The target was an HdeA/HdeB family protein from an unclassified Bosea.

Target sequence: MPSSADRRSLPLAFAFLAALSASDLSPVAAQPAPSKRNWADEKCVRYGRGWSEALKRFGQAGLGPQFLARHDAFLASGCSGAHDVCARSAEELKMANIMVIVAMNAGMASTFPPFACPK

Starting nanobody, numbered sequentially along the chain: QVQLQESGGGLVQAGGSLRLSCAASGRTSSIGIMGWFRQAPGKEREFVATVLWGEGIIVYADFVKGRFTLSRDNAKNMVYLQMNSLKPEDTAVYYCGAVVWISESGGTKLKDYWGQGTQVTVSS

Predicted structure:
């Protein structure tokens, strides 16, 4: 019988520190959180998670192949690639606005998402 | 070319209520998102609540927890934030913000506009 319990992924609010031994003698108190030094990478992780959740919630109907492909390229670049994901259809504009809200709610600027239509 | 004007801030005791208003003027036809952000002293500006203008979908920050309600008047290009059960940690400058789709010679892009802010102070 399939177990349904382990398909629920929880949002990872913070790393679980139980991996550190209570008797550790070494530099336990001085370790910086590596993810804080990579805020740009953390933004892209949050944004990409939000993109996946938005696609599940709102579906892909009306999202053109070029819109999806350029957004995938942005994510694959670590969110540092070109801002050329052009939203033209009503569903693409809706998804773009959703993703701007998602970004801002996760601590990013409104201009972090890659939506722009080149000339 | 969007101007935003906030009003409704003030001093209130913990547990009290305030209603913030924001009027958008200028070239408002391309607003995609409008809503509220806040900035406490020594902190970065943070998301509070916004509406997707076309769809009317409202999104709240987690810390709101039902205490604040965003509403809008499309005909007047207004958004409102009803803030109930206010706490001292809600003390901040509240900014109205709008995200607008701009057509320029280099194509279409997003630009954000901000009001001057309205002070909310919640005393214990």
């Amino acid at each position: 019988m399939p177990s349904s319990a382990d398909r629920r992924s929880l949002p990872l609010a913070f790393a679980f520190l139980a991996a550190l031994s209570a008797s550790d003698l070494s530099p336990v108190a001085a370790q910086p959180a590596p993810s804080k030094r990579n805020w740009a990478d953390e933004k892209c992780v949050r944004y990409g998670r939000g993109w996946s959740e938005a696609l599940k919630r709102f579906g892909q109907a009306g999202l053109g192949p070029q819109f999806l492909a350029r957004h995938d390229a942005f994510l694959a670049s670590g969110c540092s690639g070109a801002h050329d994901v052009c939203a033209r259809s009503a569903e693409e504009l809706k998804m773009a606005n959703i993703m701007v809200i998602v970004a801002m709610n996760a601590g990013m600027a409104s201009t972090f998402p890659p939506f722009a239509c080149p000339k | 070319q969007v101007q935003l004007q906030e009003s409704g801030g003030g001093l209130v005791q913990a547990g009290g209520s305030l209603r913030l208003s924001c009027a958008a003027s200028g070239r408002t036809s391309s607003i995609g998102i409008m809503g509220w952000f806040r900035q406490a002293p020594g902190k970065e500006r943070e998301f509070v609540a916004t509406v997707l203008w076309g769809e009317g979908i409202i999104v709240y920050a987690d810390f709101v927890k039902g205490r604040f309600t965003l509403s809008r008047d499309n005909a007047k290009n207004m958004v409102y934030l009803q803030m109930n059960s206010l706490k001292p940690e809600d003390t901040a400058v509240y900014y109205c913000g709008a995200v607008v789709w701009i057509s320029e010679s280099g194509g279409t892009k997003l630009k954000d506009y901000w009001g001057q802010g309205t002070q909310v102070t919640v005393s214990s």

All structures and effects on binding described here were computed, and none was measured in a laboratory.

Round 1 swapped in E55R and D112N, and the nanobody ended up a far weaker predicted binder. In the starting design, E55 in CDR2 lay against target K94, and D112 in CDR3 hydrogen-bonded to target S110. The variant could not be placed reliably on the target, so its contacts were unknown. An arginine beside K94 may have caused charge repulsion, but its effect could not be separated from that of D112N. The starting design remained the baseline.

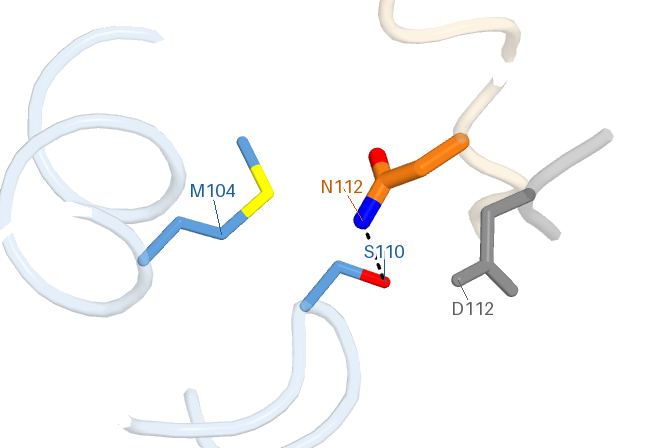
Binder substitution D112N with target M104 and S110, showing the old side chain in gray, the new one in orange and target residues in blue. Each close-up shows one of several predicted models, with close polar atoms joined by dashes; the description keeps to bonds found in a majority of the models.

In round 2, the predicted change in binding for I33G with G107S was a large decrease. I33 in CDR1 had rested on target helix residues N97, V100, I101 and M104, whereas glycine held no stable contact. Position 107 in CDR3 only grazed the target's C-terminal end before and after. Binder F47 also lost target M104, and new contacts from binder L110, D112 and W114 did not compensate. Stripping a side chain from this largely hydrophobic patch seemed the likelier cause, and neither substitution was kept.

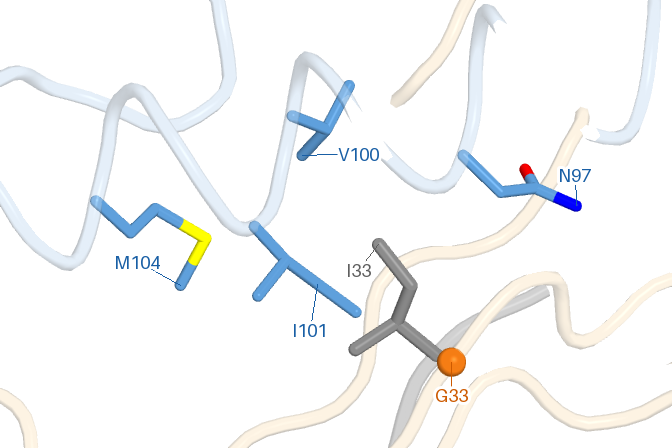
Binder substitution I33G with target N97, V100, I101 and M104.

When the binder was given S30G and I33V in round 3, it was predicted to bind more strongly. Position 30 in CDR1 had no lasting contact in either form. V33, one carbon smaller than isoleucine, kept target N97 and I101 but no longer reached V100 or M104. These contacts did not explain the gain. Both substitutions entered the baseline.

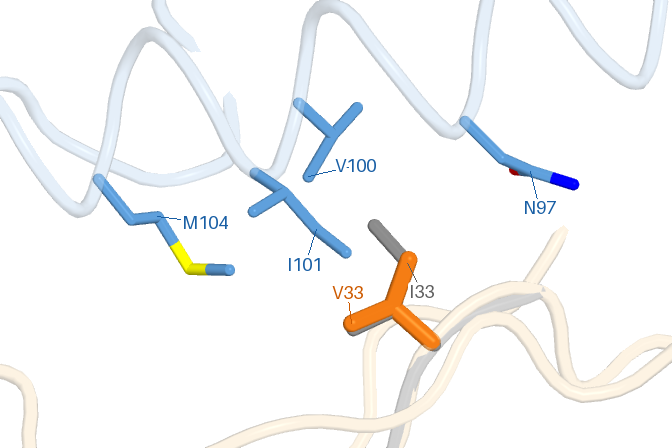
Binder substitution I33V with target N97, V100, I101 and M104, the old binder overlaid on the new pose.

The G32S and L52Y variant of round 4 was dropped, with far worse modelled binding. G32 in CDR1 had brushed target N97, while L52 in CDR2 had sat against N97, I98 and I101. No trustworthy arrangement of the new complex emerged. Tyrosine may have been too bulky for the leucine's place on the helix, or serine may have disturbed CDR1.

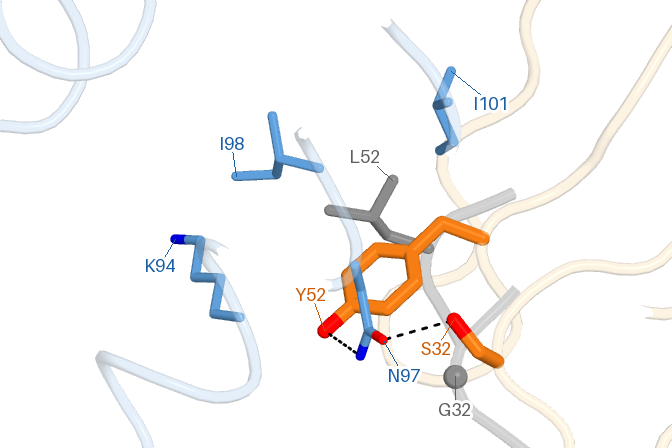
Binder substitutions L52Y and G32S with target K94, N97, I98 and I101.

Round 5 brought V59I and L110M, which greatly worsened predicted binding. Position 59 in CDR2 traded target F14 and I101 for F58 and I98. In CDR3, M110 kept the leucine's contact with target F115 and added V100. The binder shifted, separating its L52 from target I101 and its V99 from target S110. Even these conservative hydrophobic changes apparently upset the fit, and the baseline stood.

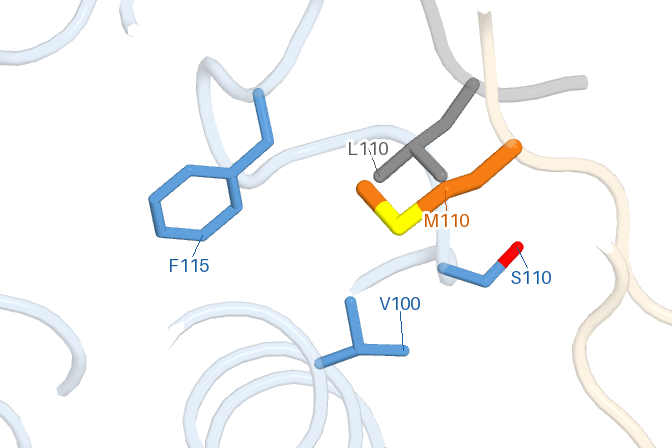
Binder substitution L110M with target V100, S110 and F115.

With G32P and I57P swapped in for round 6, the nanobody came out a much weaker binder in the prediction. P32 pressed more fully against target N97 than glycine had, while position 57 in CDR2 lost its light touch on target K94. The binder moved, and its E55 also left K94. Proline restricts the backbone and removes an amide hydrogen, so either loop could have been distorted. The pair was discarded.

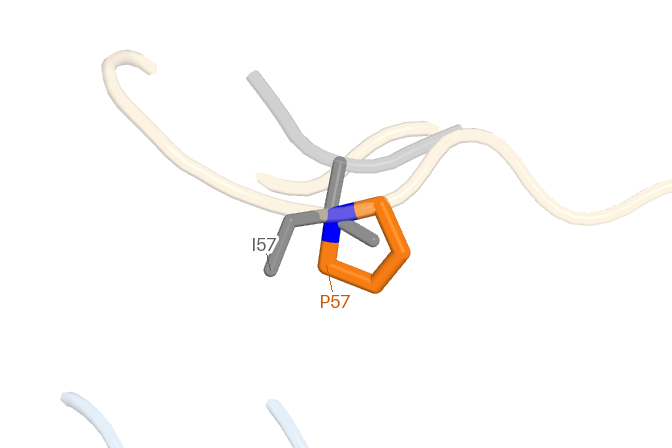
Binder substitution I57P, the old binder overlaid on the new pose, with no target residue near enough to draw.

For G32D with L52I in round 7, the computed effect was a steep drop in binding. D32 only skimmed target N97, as glycine had, and I52 met the same N97, I98 and I101 as leucine. The pose changed, with binder L110 gaining target V100 and binder V99 losing target S110. Contacts at the substituted positions did not account for the drop, and the baseline was unchanged.

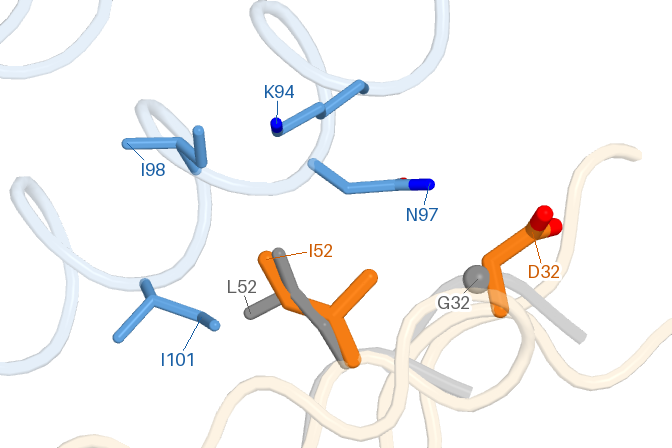
Binder substitutions L52I and G32D with target K94, N97, I98 and I101.

Once it carried G106Y and L110V in round 8, the binder was expected to bind far less strongly. Despite its ring, Y106 in CDR3 stayed as marginal to target C117, P118 and K119 as glycine had been. V110 lost target F115 and merely grazed S110 and T111, while binder V99 left target S110 as the pose shifted. Valine was plausibly too short to reach F115. Neither substitution was carried forward.

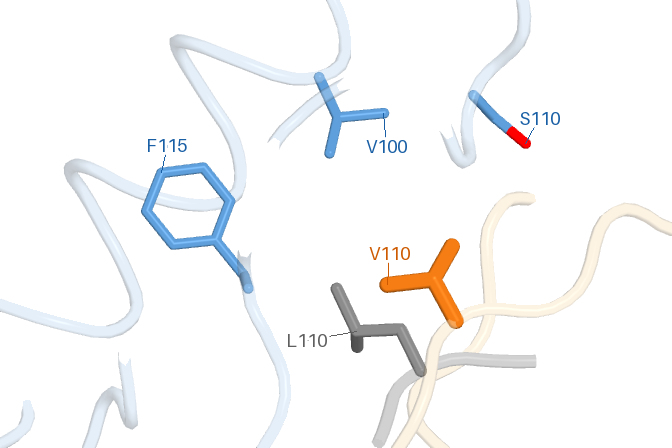
Binder substitution L110V with target V100, S110 and F115.

Round 9's variant, L52I with W101F, was set aside because it was predicted to bind far worse. I52 again preserved the leucine's contacts. W101 in CDR3 had lain against target L93, A96 and F115 and hydrogen-bonded to N97, but F101 retained only A96 and F115. Binder L110 picked up target V100. Phenylalanine lacks both the reach and the ring NH of tryptophan, a likely source of the loss, although L52I may have contributed.

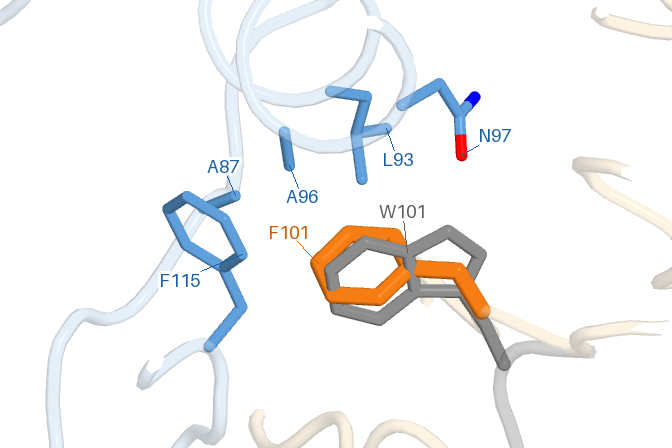
Binder substitution W101F with target A87, L93, A96, N97 and F115.

Round 10 introduced G32E and I57F, which sharply reduced modelled binding. Both positions had previously made only glancing contact. E32 now leaned on target N97 and hydrogen-bonded to it, and F57 met target R57 and F58 in place of K94. The binder moved, so that its L110 gained target V100, its F47 lost target I101 and its V99 lost target S110. The added contacts may have come at the expense of the central fit, and the baseline held.

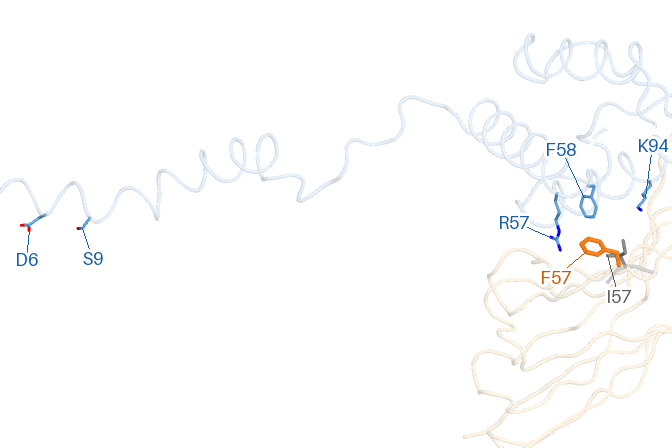
Binder substitution I57F with target D6, S9, R57, F58 and K94.

Swapping in I58T and S105G in round 11 produced a stronger predicted binder. Position 58 in CDR2 made no persistent contact before or after, and position 105 in CDR3 continued to brush target K119. The pose shifted, but the contacts offered no explanation, and an indirect effect on loop shape was only a possibility. This variant became the baseline.

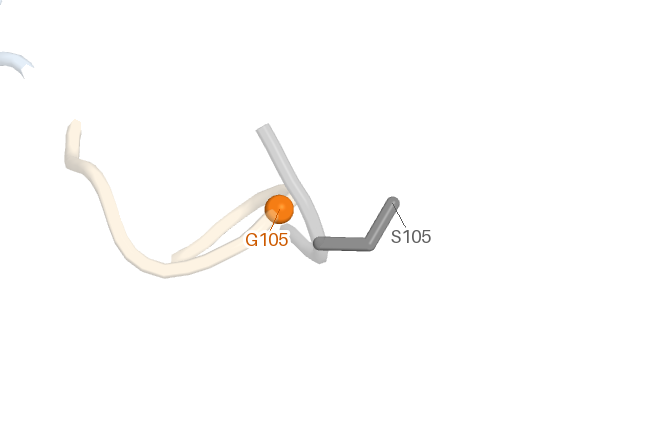
Binder substitution S105G, the old binder overlaid on the new pose, with no target residue near enough to draw.

In round 12, the predicted result of G106D with T108K was a decrease in binding. D106 lost the glycine's faint contact with target P118 and K119. T108 in CDR3 had formed a backbone-to-backbone hydrogen bond with target C117, whereas K108 only skimmed A116 and C117. Threonine favors an extended backbone and may have helped align that bond, though the two substitutions were not tested apart. Both were left behind.

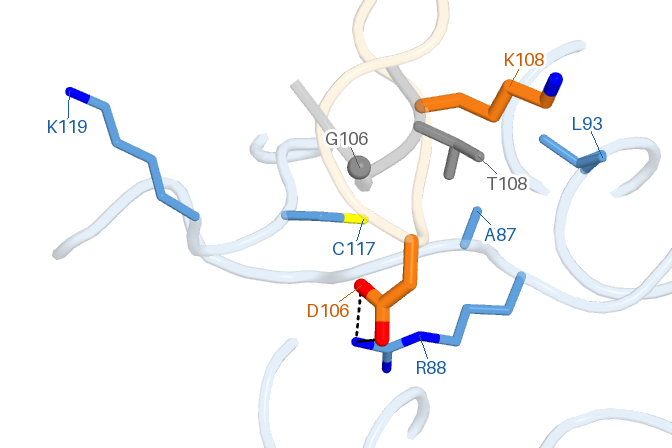
Binder substitutions T108K and G106D with target A87, R88, L93, C117 and K119.

When G54K and E55D were made in round 13, the binder was predicted to hold the target more strongly. Position 54 in CDR2 had no settled contact as either residue. D55 stayed against target K94 and formed a salt bridge that glutamate had not. The shorter side chain probably placed its carboxylate better, although K54 could have played a part. Both joined the baseline.

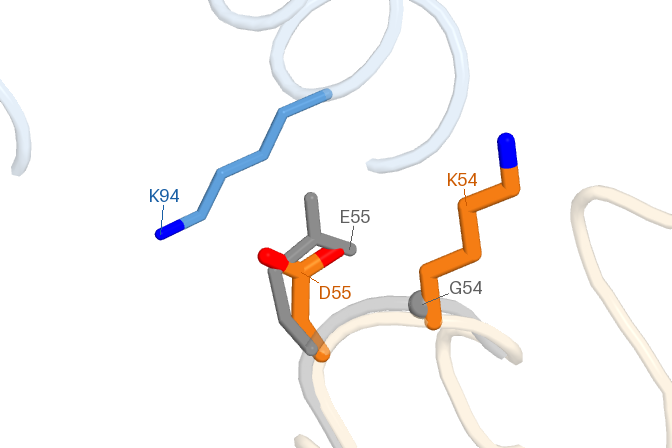
Binder substitutions E55D and G54K with target K94.

The G105L and D112S variant of round 14 was rejected, its computed binding being worse. L105 grazed target K119 just as glycine had. S112 kept a hydrogen bond to target S110 but lost the aspartate's close packing there, which suggested that the bond alone might not be enough.

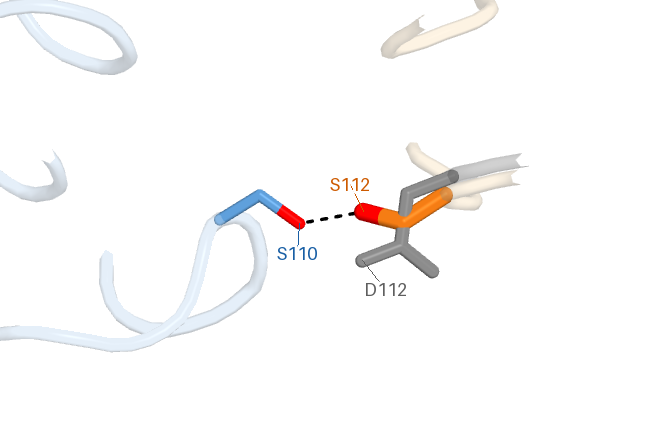
Binder substitution D112S with target S110.

Round 15 paired G105A with D112N, which worsened predicted binding. A105 likewise only brushed target K119. N112 stayed against target S110 but lost the hydrogen bond, and the pose shifted. Aspartate may have suited this site by supplying both interactions, but this round and the previous one also removed G105, so the cause remained uncertain. The baseline was retained.

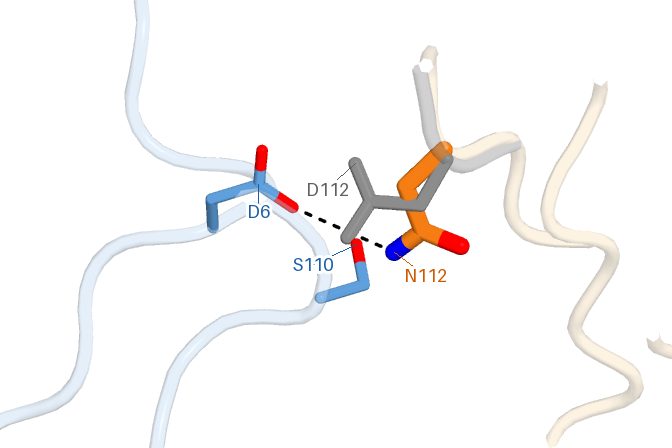
Binder substitution D112N with target D6 and S110, the old binder overlaid on the new pose.

The best design was the baseline from round 13, carrying S30G, I33V, G54K, E55D, I58T and S105G. It was predicted to bind far better than the starting nanobody, and its interface was modelled with confidence.

Final sequence: QVQLQESGGGLVQAGGSLRLSCAASGRTSGIGVMGWFRQAPGKEREFVATVLWKDGITVYADFVKGRFTLSRDNAKNMVYLQMNSLKPEDTAVYYCGAVVWISEGGGTKLKDYWGQGTQVTVSS

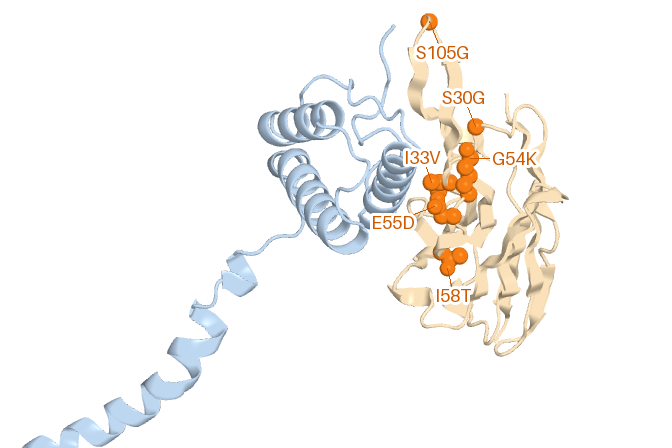
The whole final complex, with the target in pale blue, the binder in pale orange and side chains that differ from the start as orange spheres.

The predictions favored a closely fitted hydrophobic surface over the target helix around I101 and M104, supplied by binder V33, L52, V59 and V99 and framework residues F37 and F47. They also favored tryptophan at binder position 101, covering target L93, A96 and F115 while hydrogen-bonding to N97, and leucine at binder position 110 against F115. The preferred polar contacts were binder D55 with target K94, binder D112 with target S110, and the backbone of binder T108 with target C117.

Because every substitution came paired with another, the lessons on what to avoid were inferences. Predicted binding fell whenever binder G32, L52, I57, G106, L110 or D112 was replaced, and in variants with glycine at 33, arginine at 55, isoleucine at 59, phenylalanine at 101 or lysine at 108. Overall, the predictions favored preserving the hydrophobic fit, keeping glycines at binder positions 32, 105 and 106, and offering short acidic side chains to target K94 and S110.